# Engineering a minibinder against a BrnT family toxin

The target is a bacterial BrnT family toxin.

Target sequence: MFKFEWDDQKAASNLRKHGVSFDEAVSVFGDAMALTFADTDHTEVEDRSRTYGMSNKARLLVVIHTERRNGTRIISARKATRYEKGIYKNG

Starting binder sequence: MDDNYTKKLAVVDKKKSYTVLIWAYDKKTGKQKYNFIVDYDKKDVDLSKEPKPVDINGYIFIDGKIKPVKIDDKTKKKVKKIAWKALKKYLKE

Computed backbone of the complex, before any changes:
């Protein structure tokens, strides 16, 4: 069973900035074809992961998350770039 | 849903609500086929009694595209039972 949490203020900010709700971001984890990588942009601060997957609005998203004792914390979410769509499609 | 599908469960723990997601996958292809979303108000949640969800929504995947689907009463009853079992397990941890 997956467990998700987030900061409500970050969720609201992410929706304003990127047009992506964290509720939609969670749906990415139901994509059987989702790909997860270590997020190297800020690895010194905390261990973050980056997951690419199709959302329940049929959009390819990039979800930044960290693992906690009680589950997965959603940090940010945005639509994938053209380059990232190529990575997901594998060609 | 029973014989042809596997499922995964997720709980989202929000400030005032719980959301339980049920992801159903076709056993033969491994592709997502259904997604059910059950929302609870935390004020209504008490481990001694099954709470009434504030909303239950269903979605179907057709050729990789997700669309909302109307859920019949039989399916709603099954979805509520699955969701409550998952939420109880989460709350006991």
């Amino acid at each position: 069973m997956f467990k998700f949490e987030w900061d409500d203020q970050k969720a609201a900010s992410n929706l304003r900035k990127h047009g992506v709700s964290f509720d939609e971001a969670v749906s990415v984890f139901g994509d059987a074809m989702a790909l997860t990588f270590a997020d190297t942009d800020h690895t010194e601060v905390e261990d973050r992961s980056r997951t690419y997957g199709m959302s329940n609005k049929a959009r390819l998203l990039v979800v930044i998350h960290t693992e906690r004792r009680n589950g997965t914390r959603i940090i940010s979410a945005r639509k994938a770039t053209r380059y990232e769509k190529g990575i997901y499609k594998n060609g | 849903m029973d014989d042809n599908y596997t499922k995964k469960l997720a709980v989202v723990d929000k400030k005032k609500s719980y959301t339980v997601l049920i992801w159903a996958y076709d056993k033969k292809t491994g592709k997502q086929k259904y997604n059910f979303i059950v929302d609870y108000d935390k004020k209504d949640v008490d481990l001694s009694k099954e709470p009434k969800p504030v909303d239950i929504n269903g979605y179907i995947f057709i050729d990789g595209k997700i669309k909302p689907v109307k859920i019949d009463d039989k399916t709603k009853k099954k979805v509520k039972k699955i969701a409550w079992k998952a939420l109880k397990k989460y709350l006991k941890e």

All structures and binding outcomes here are computed predictions, and none has been checked by experiment.

## The binder's helix, first strand and adjoining loop

With Ala86Gly, the binder is expected to bind less tightly than the starting design, which remains the incumbent. Ala86 lies in the binder's helix and only grazes target Met1, as does the glycine. Binder Gln32 gains a hydrogen bond to the backbone of target Gly30, so the contacts do not explain the decline. Glycine's flexible backbone may make the helix less stable.

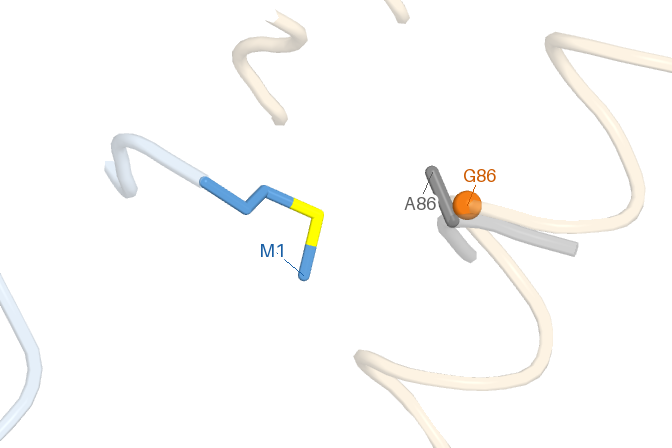
Ala86Gly is shown beside target Met1, with the old residue in gray, the new one in orange and the target in blue. Dashes in these pictures mark polar contacts in a single prediction; only those that persist from model to model count as bonds in the text.

With Leu9Val in place, the target is predicted to be engaged worse than by the incumbent. Either residue, in the binder's first strand, hydrogen bonds backbone to backbone with target Phe2. Elsewhere, binder Gln32 again bonds to target Gly30 and binder Tyr90 reaches target Met1, but binder Trp23 loses its packing against target Phe2. That aromatic contact may be worth more than the gains.

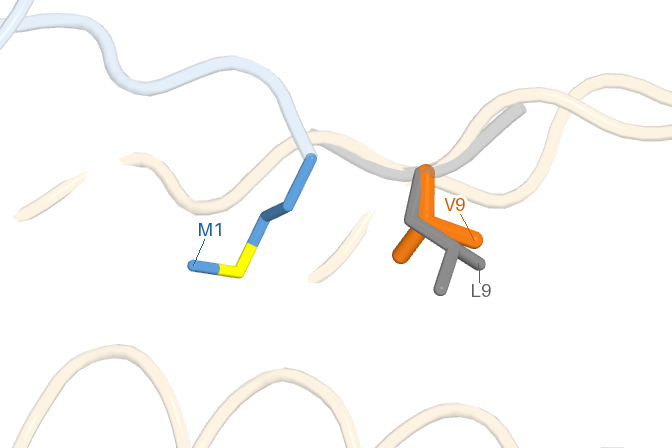
Leu9Val is shown with target Met1.

On this target, Lys16Asn is modelled as a probable improvement, and the mutant becomes the incumbent. Neither lysine nor asparagine at this loop position keeps a consistent contact with the target. The bond from binder Gln32 to target Gly30 appears, but it also appears in both rejected mutants. The benefit may be indirect, since asparagine readily adopts the backbone angles found in turns.

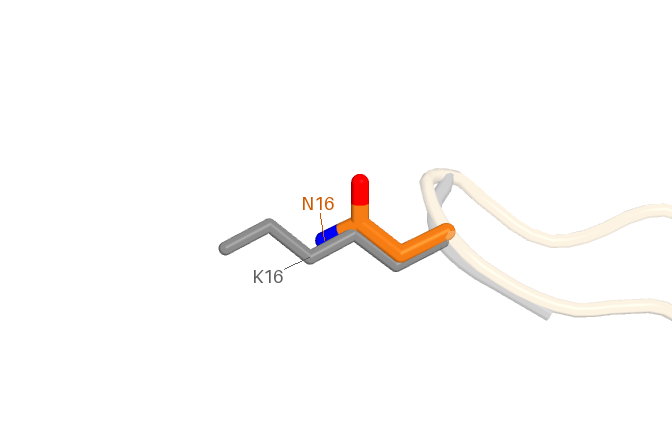
Lys16Asn is shown with no target residue near enough to draw.

Grafting Lys89Tyr onto the incumbent leaves its predicted grip on the target about the same, and lysine is kept. From the binder's helix, both side chains rest against target Met1. The methylene groups of lysine and the ring of tyrosine apparently offer the methionine similarly useful nonpolar surfaces.

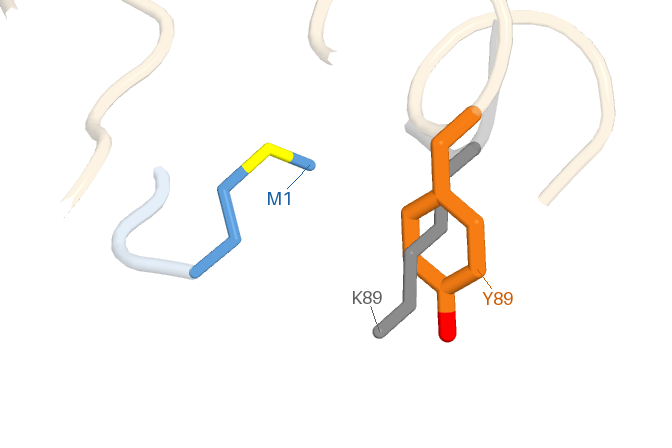
Lys89Tyr is shown beside target Met1.

For Ala10Glu, predicted binding to the target is far lower, and the replacement is discarded. Ala10, in the binder's first strand, nestles against target Phe2 and Phe4, whereas the mutant cannot be placed on the target with confidence. A larger, charged side chain probably fits poorly against these rings, where it would have to shed water without finding a partner for its charge.

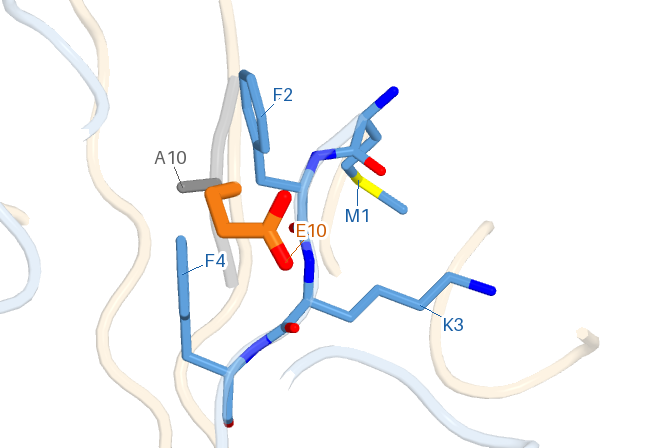
Ala10Glu is laid onto the earlier design's pose, with target Met1, Phe2, Lys3 and Phe4.

## Along the target's N-terminal segment

Think of Glu93Ala as a downgrade to predicted binding, so the incumbent stands. Glu93, at the binder's C terminus, forms a salt bridge with target Lys3, while the short, neutral alanine only brushes that lysine. The bond from binder Gln32 to target Gly30 also disappears, but the missing charge pair is the most direct explanation.

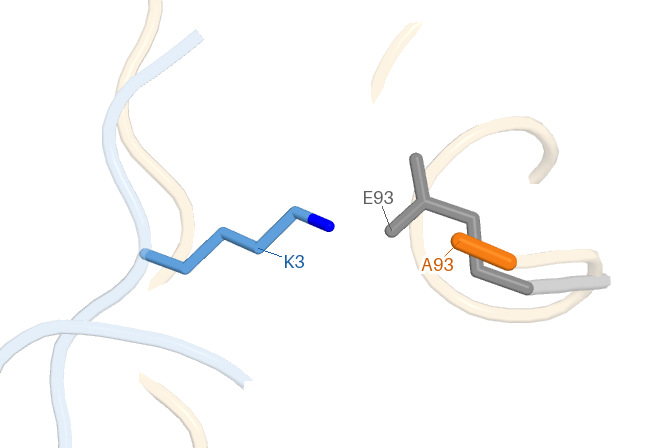
Glu93Ala is shown with target Lys3.

With Val11Gln, the binder is expected to bind far less tightly, and valine stays. Binder Val11 lies against target Met1 and pairs its backbone with those of target Phe2 and Phe4. No reliable bound arrangement emerges for the mutant. Valine, branched at its β carbon, favors an extended backbone, so glutamine may hold the first strand less well in the shape needed for pairing.

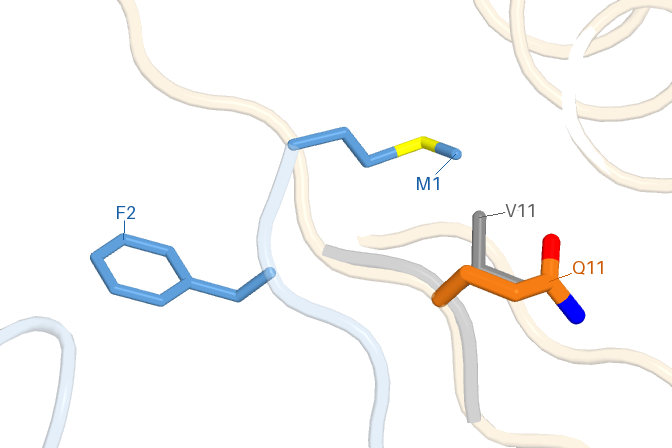
Val11Gln is shown with target Met1 and Phe2.

With Tyr90Glu in place, the modelled binder engages the target worse than the incumbent does and is set aside. Tyr90, in the binder's helix, leans on target Lys3. Glutamate keeps that contact and adds a salt bridge, but binder Glu93 loses its own bridge to the same lysine. Target Met1 meanwhile trades contact with binder Lys89 for binder Leu9. The new charge pair seems merely to displace an existing one, at the cost of a large aromatic surface.

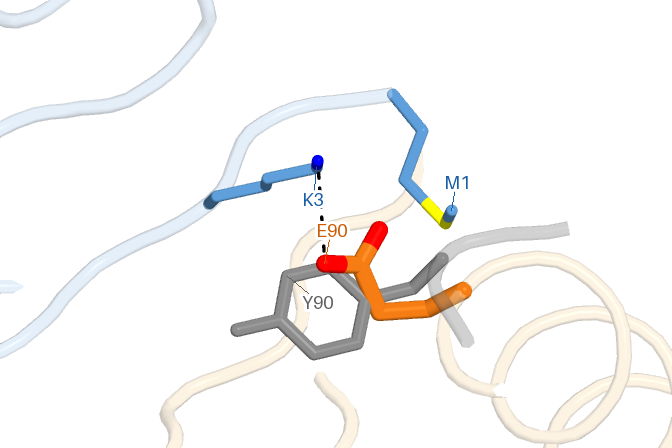
Tyr90Glu is shown with target Met1 and Lys3.

Lys14Arg is computed to be a probable impairment on this target and is not kept. From the loop after the binder's first strand, Lys14 lies against target Trp6 and forms a salt bridge with target Asp23. Arginine preserves both and adds a bridge to target Asp8, while binder Lys89 loses touch with target Met1. Exposed salt bridges often contribute little, and this one may not repay a shift in packing elsewhere.

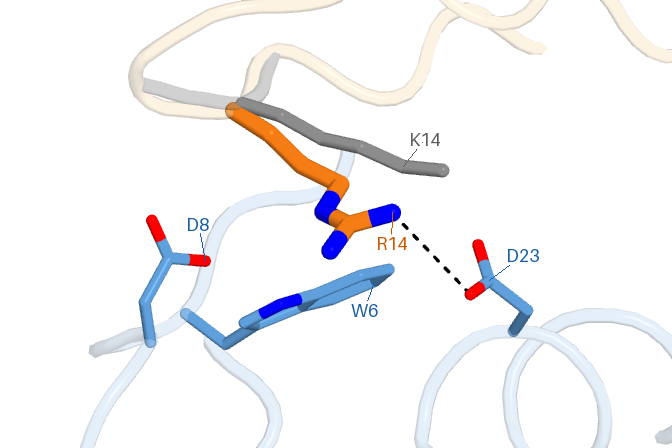
Lys14Arg is shown with target Trp6, Asp8 and Asp23.

Grafting Tyr90His onto the incumbent greatly loosens its predicted grip, so tyrosine remains. Histidine still rests on target Lys3, and the only contact lost is the bond from binder Gln32 to target Gly30, which hardly explains so large a drop. Taken together, the glutamate and histidine mutants suggest that tyrosine's broad ring suits the lysine's hydrocarbon stem better than a smaller, more polar group does.

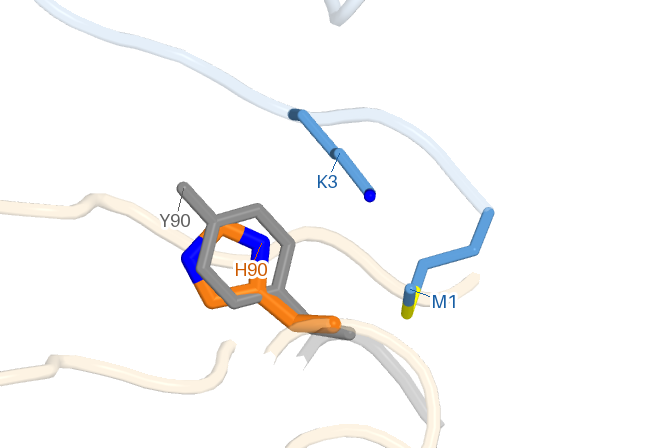
Tyr90His is shown with target Met1 and Lys3.

## The surface around target Gly30

For Tyr25Arg, computed binding is far lower, and the incumbent is unchanged. Tyr25, in the binder's second strand, covers target Gly30 and hydrogen bonds to its backbone. The mutant has no trustworthy placement on the target. Because glycine leaves the backbone exposed, a flat ring can approach closely, a fit that flexible, charged arginine probably cannot reproduce.

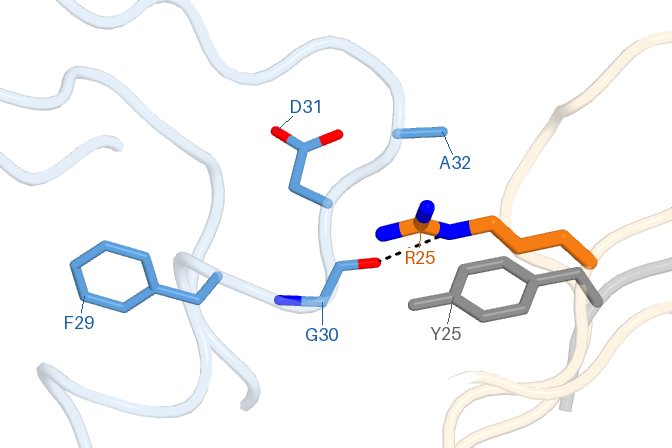
Tyr25Arg is shown with target Phe29, Gly30, Asp31 and Ala32.

Think of Tyr25Asn as a large downgrade to expected binding, and another rejected mutant. Asparagine loses tyrosine's hydrogen bond and packing, making only glancing contact with target Gly30 and Ala32, although binder Leu9 gains contact with target Met1. An amide can form hydrogen bonds, but this one appears too short to stand in for tyrosine.

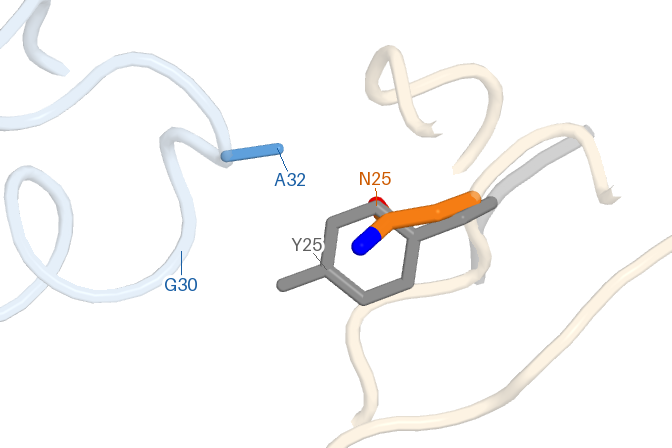
Tyr25Asn is shown with target Gly30 and Ala32.

## Across the binder's strands

With Asp13Leu, the binder is expected to bind more tightly, making Asp13Leu+Lys16Asn the incumbent. Both side chains leave this first-strand position bonded backbone to backbone with target Phe4. Binder Asn35 gains a hydrogen bond to target Asn56, while binder Val11 gives up its packing against target Met1. Leucine suits a strand better than aspartate does, and it may also relieve charge repulsion from nearby target Glu5.

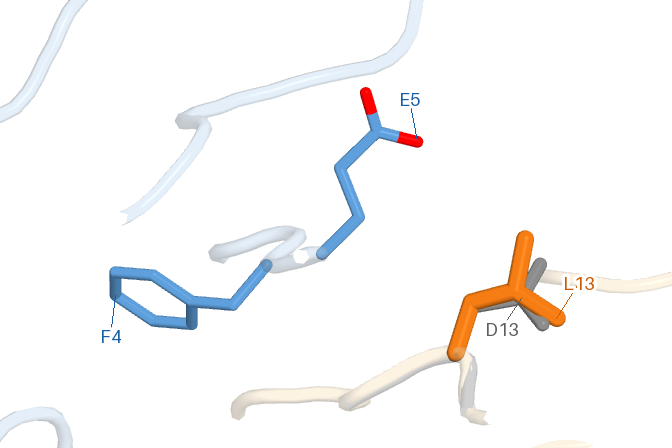
Asp13Leu is shown with target Phe4 and Glu5.

With Ile60Val in place, the target is predicted to be engaged about as well as by the incumbent, which keeps its isoleucine. Neither residue makes lasting contact with the target from this site in the binder's fourth strand. Valine is one carbon smaller but still nonpolar and β-branched, so the fold presumably changes little.

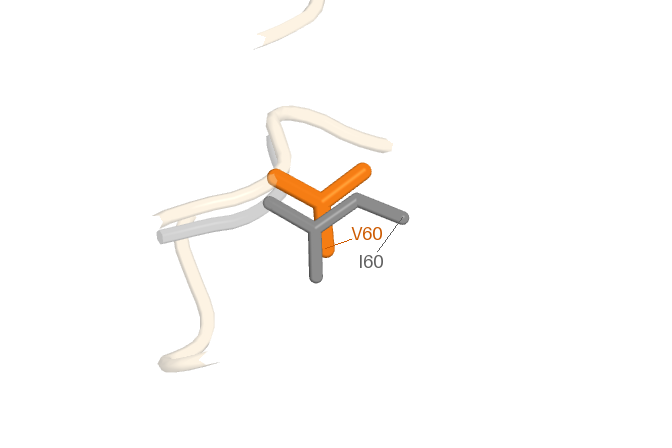
Ile60Val is shown with no target residue close enough to include.

Leu9Val, now made on the Asp13Leu+Lys16Asn background, is modelled as a severe impairment and is rejected again. The backbone bond to target Phe2 survives, and binder Val11 regains target Met1, but binder Trp23 once more parts from target Phe2. The same loss on both backgrounds suggests that leucine helps to hold these aromatic side chains together.

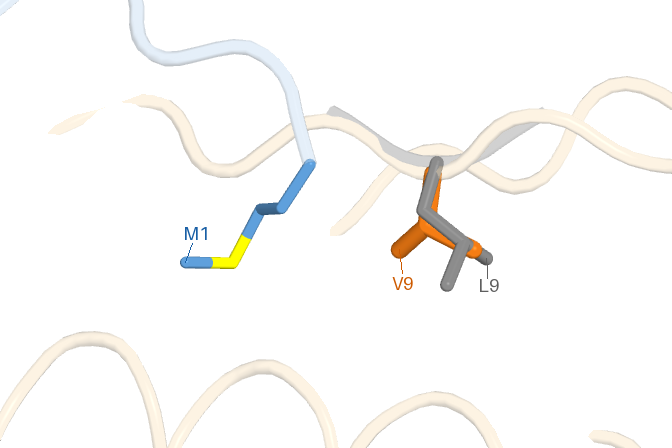
Leu9Val is shown next to target Met1.

Grafting Leu21His onto the incumbent improves its predicted grip on the target, and the replacement is carried forward. In the binder's second strand, leucine and histidine both sit against target Val26. The bond from binder Gln32 to target Gly30 is lost, so the contacts do not account for the gain. Histidine may keep the packing while better suiting the polar neighborhood of target Asp23 and Ser27.

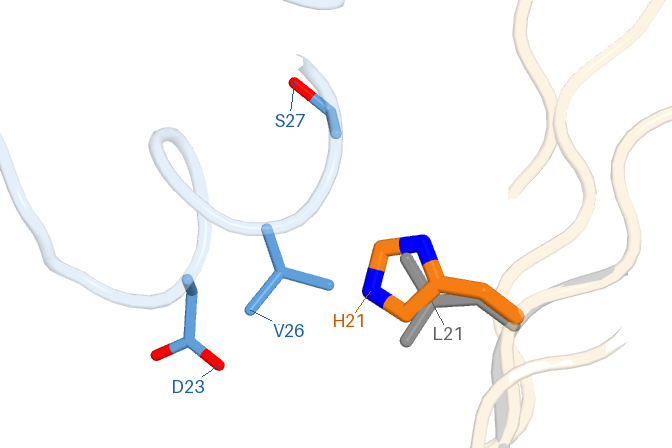
Leu21His is shown with target Asp23, Val26 and Ser27.

## The interface as a whole

The best design is Asp13Leu+Lys16Asn+Leu21His. It is predicted to bind far better than the starting design, with a confidently modelled interface.

Final binder sequence: MDDNYTKKLAVVLKKNSYTVHIWAYDKKTGKQKYNFIVDYDKKDVDLSKEPKPVDINGYIFIDGKIKPVKIDDKTKKKVKKIAWKALKKYLKE

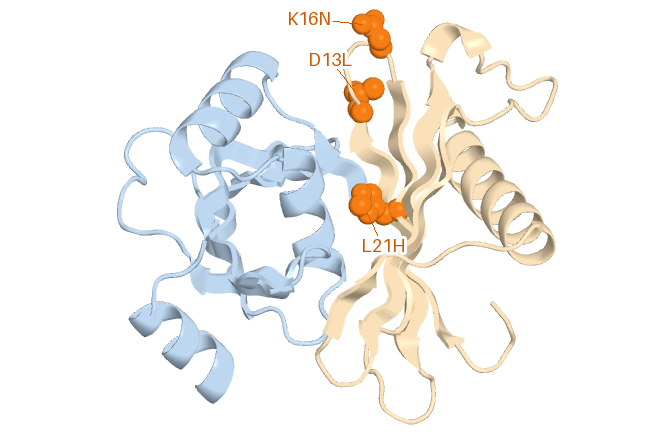
The final complex is shown with the target in pale blue, the binder in pale orange and the side chains that differ from the start as orange spheres.

The predictions favor a binder whose first strand pairs with target Phe2 and Phe4 through the backbone at binder positions 9, 11 and 13. Side chains matter even here, with leucine preferred at 9 and 13 and valine at 11. Between them, the binder's small Ala10 fits against those target rings, and its Val12 meets target Phe4, Trp6 and Val26.

On the binder's second strand, the favored side chains are rings: His21 against target Val26, and Tyr25 against target Gly30 and Ala32. Binder Trp23 spans target Phe2, Val26, Phe29 and Gly30. Binder Asn35, Tyr59, Phe61 and Ile66 gather around target Asn56, although these, like binder Val12 and Trp23, are untested by replacement.

At the margins, the predictions favor binder Lys14 for target Trp6 and Asp23, binder Tyr90 and Glu93 for target Lys3, and asparagine at binder loop position 16. Binder position 89 accepts lysine or tyrosine. The replacements to avoid most are those that put glutamate at binder position 10, glutamine at 11 or valine at 9, or that give up tyrosine at 25 or 90. The predictions also disfavor glycine at helix position 86 and removal of the acid at 93, and neither mutant that forms a new salt bridge is expected to bind better.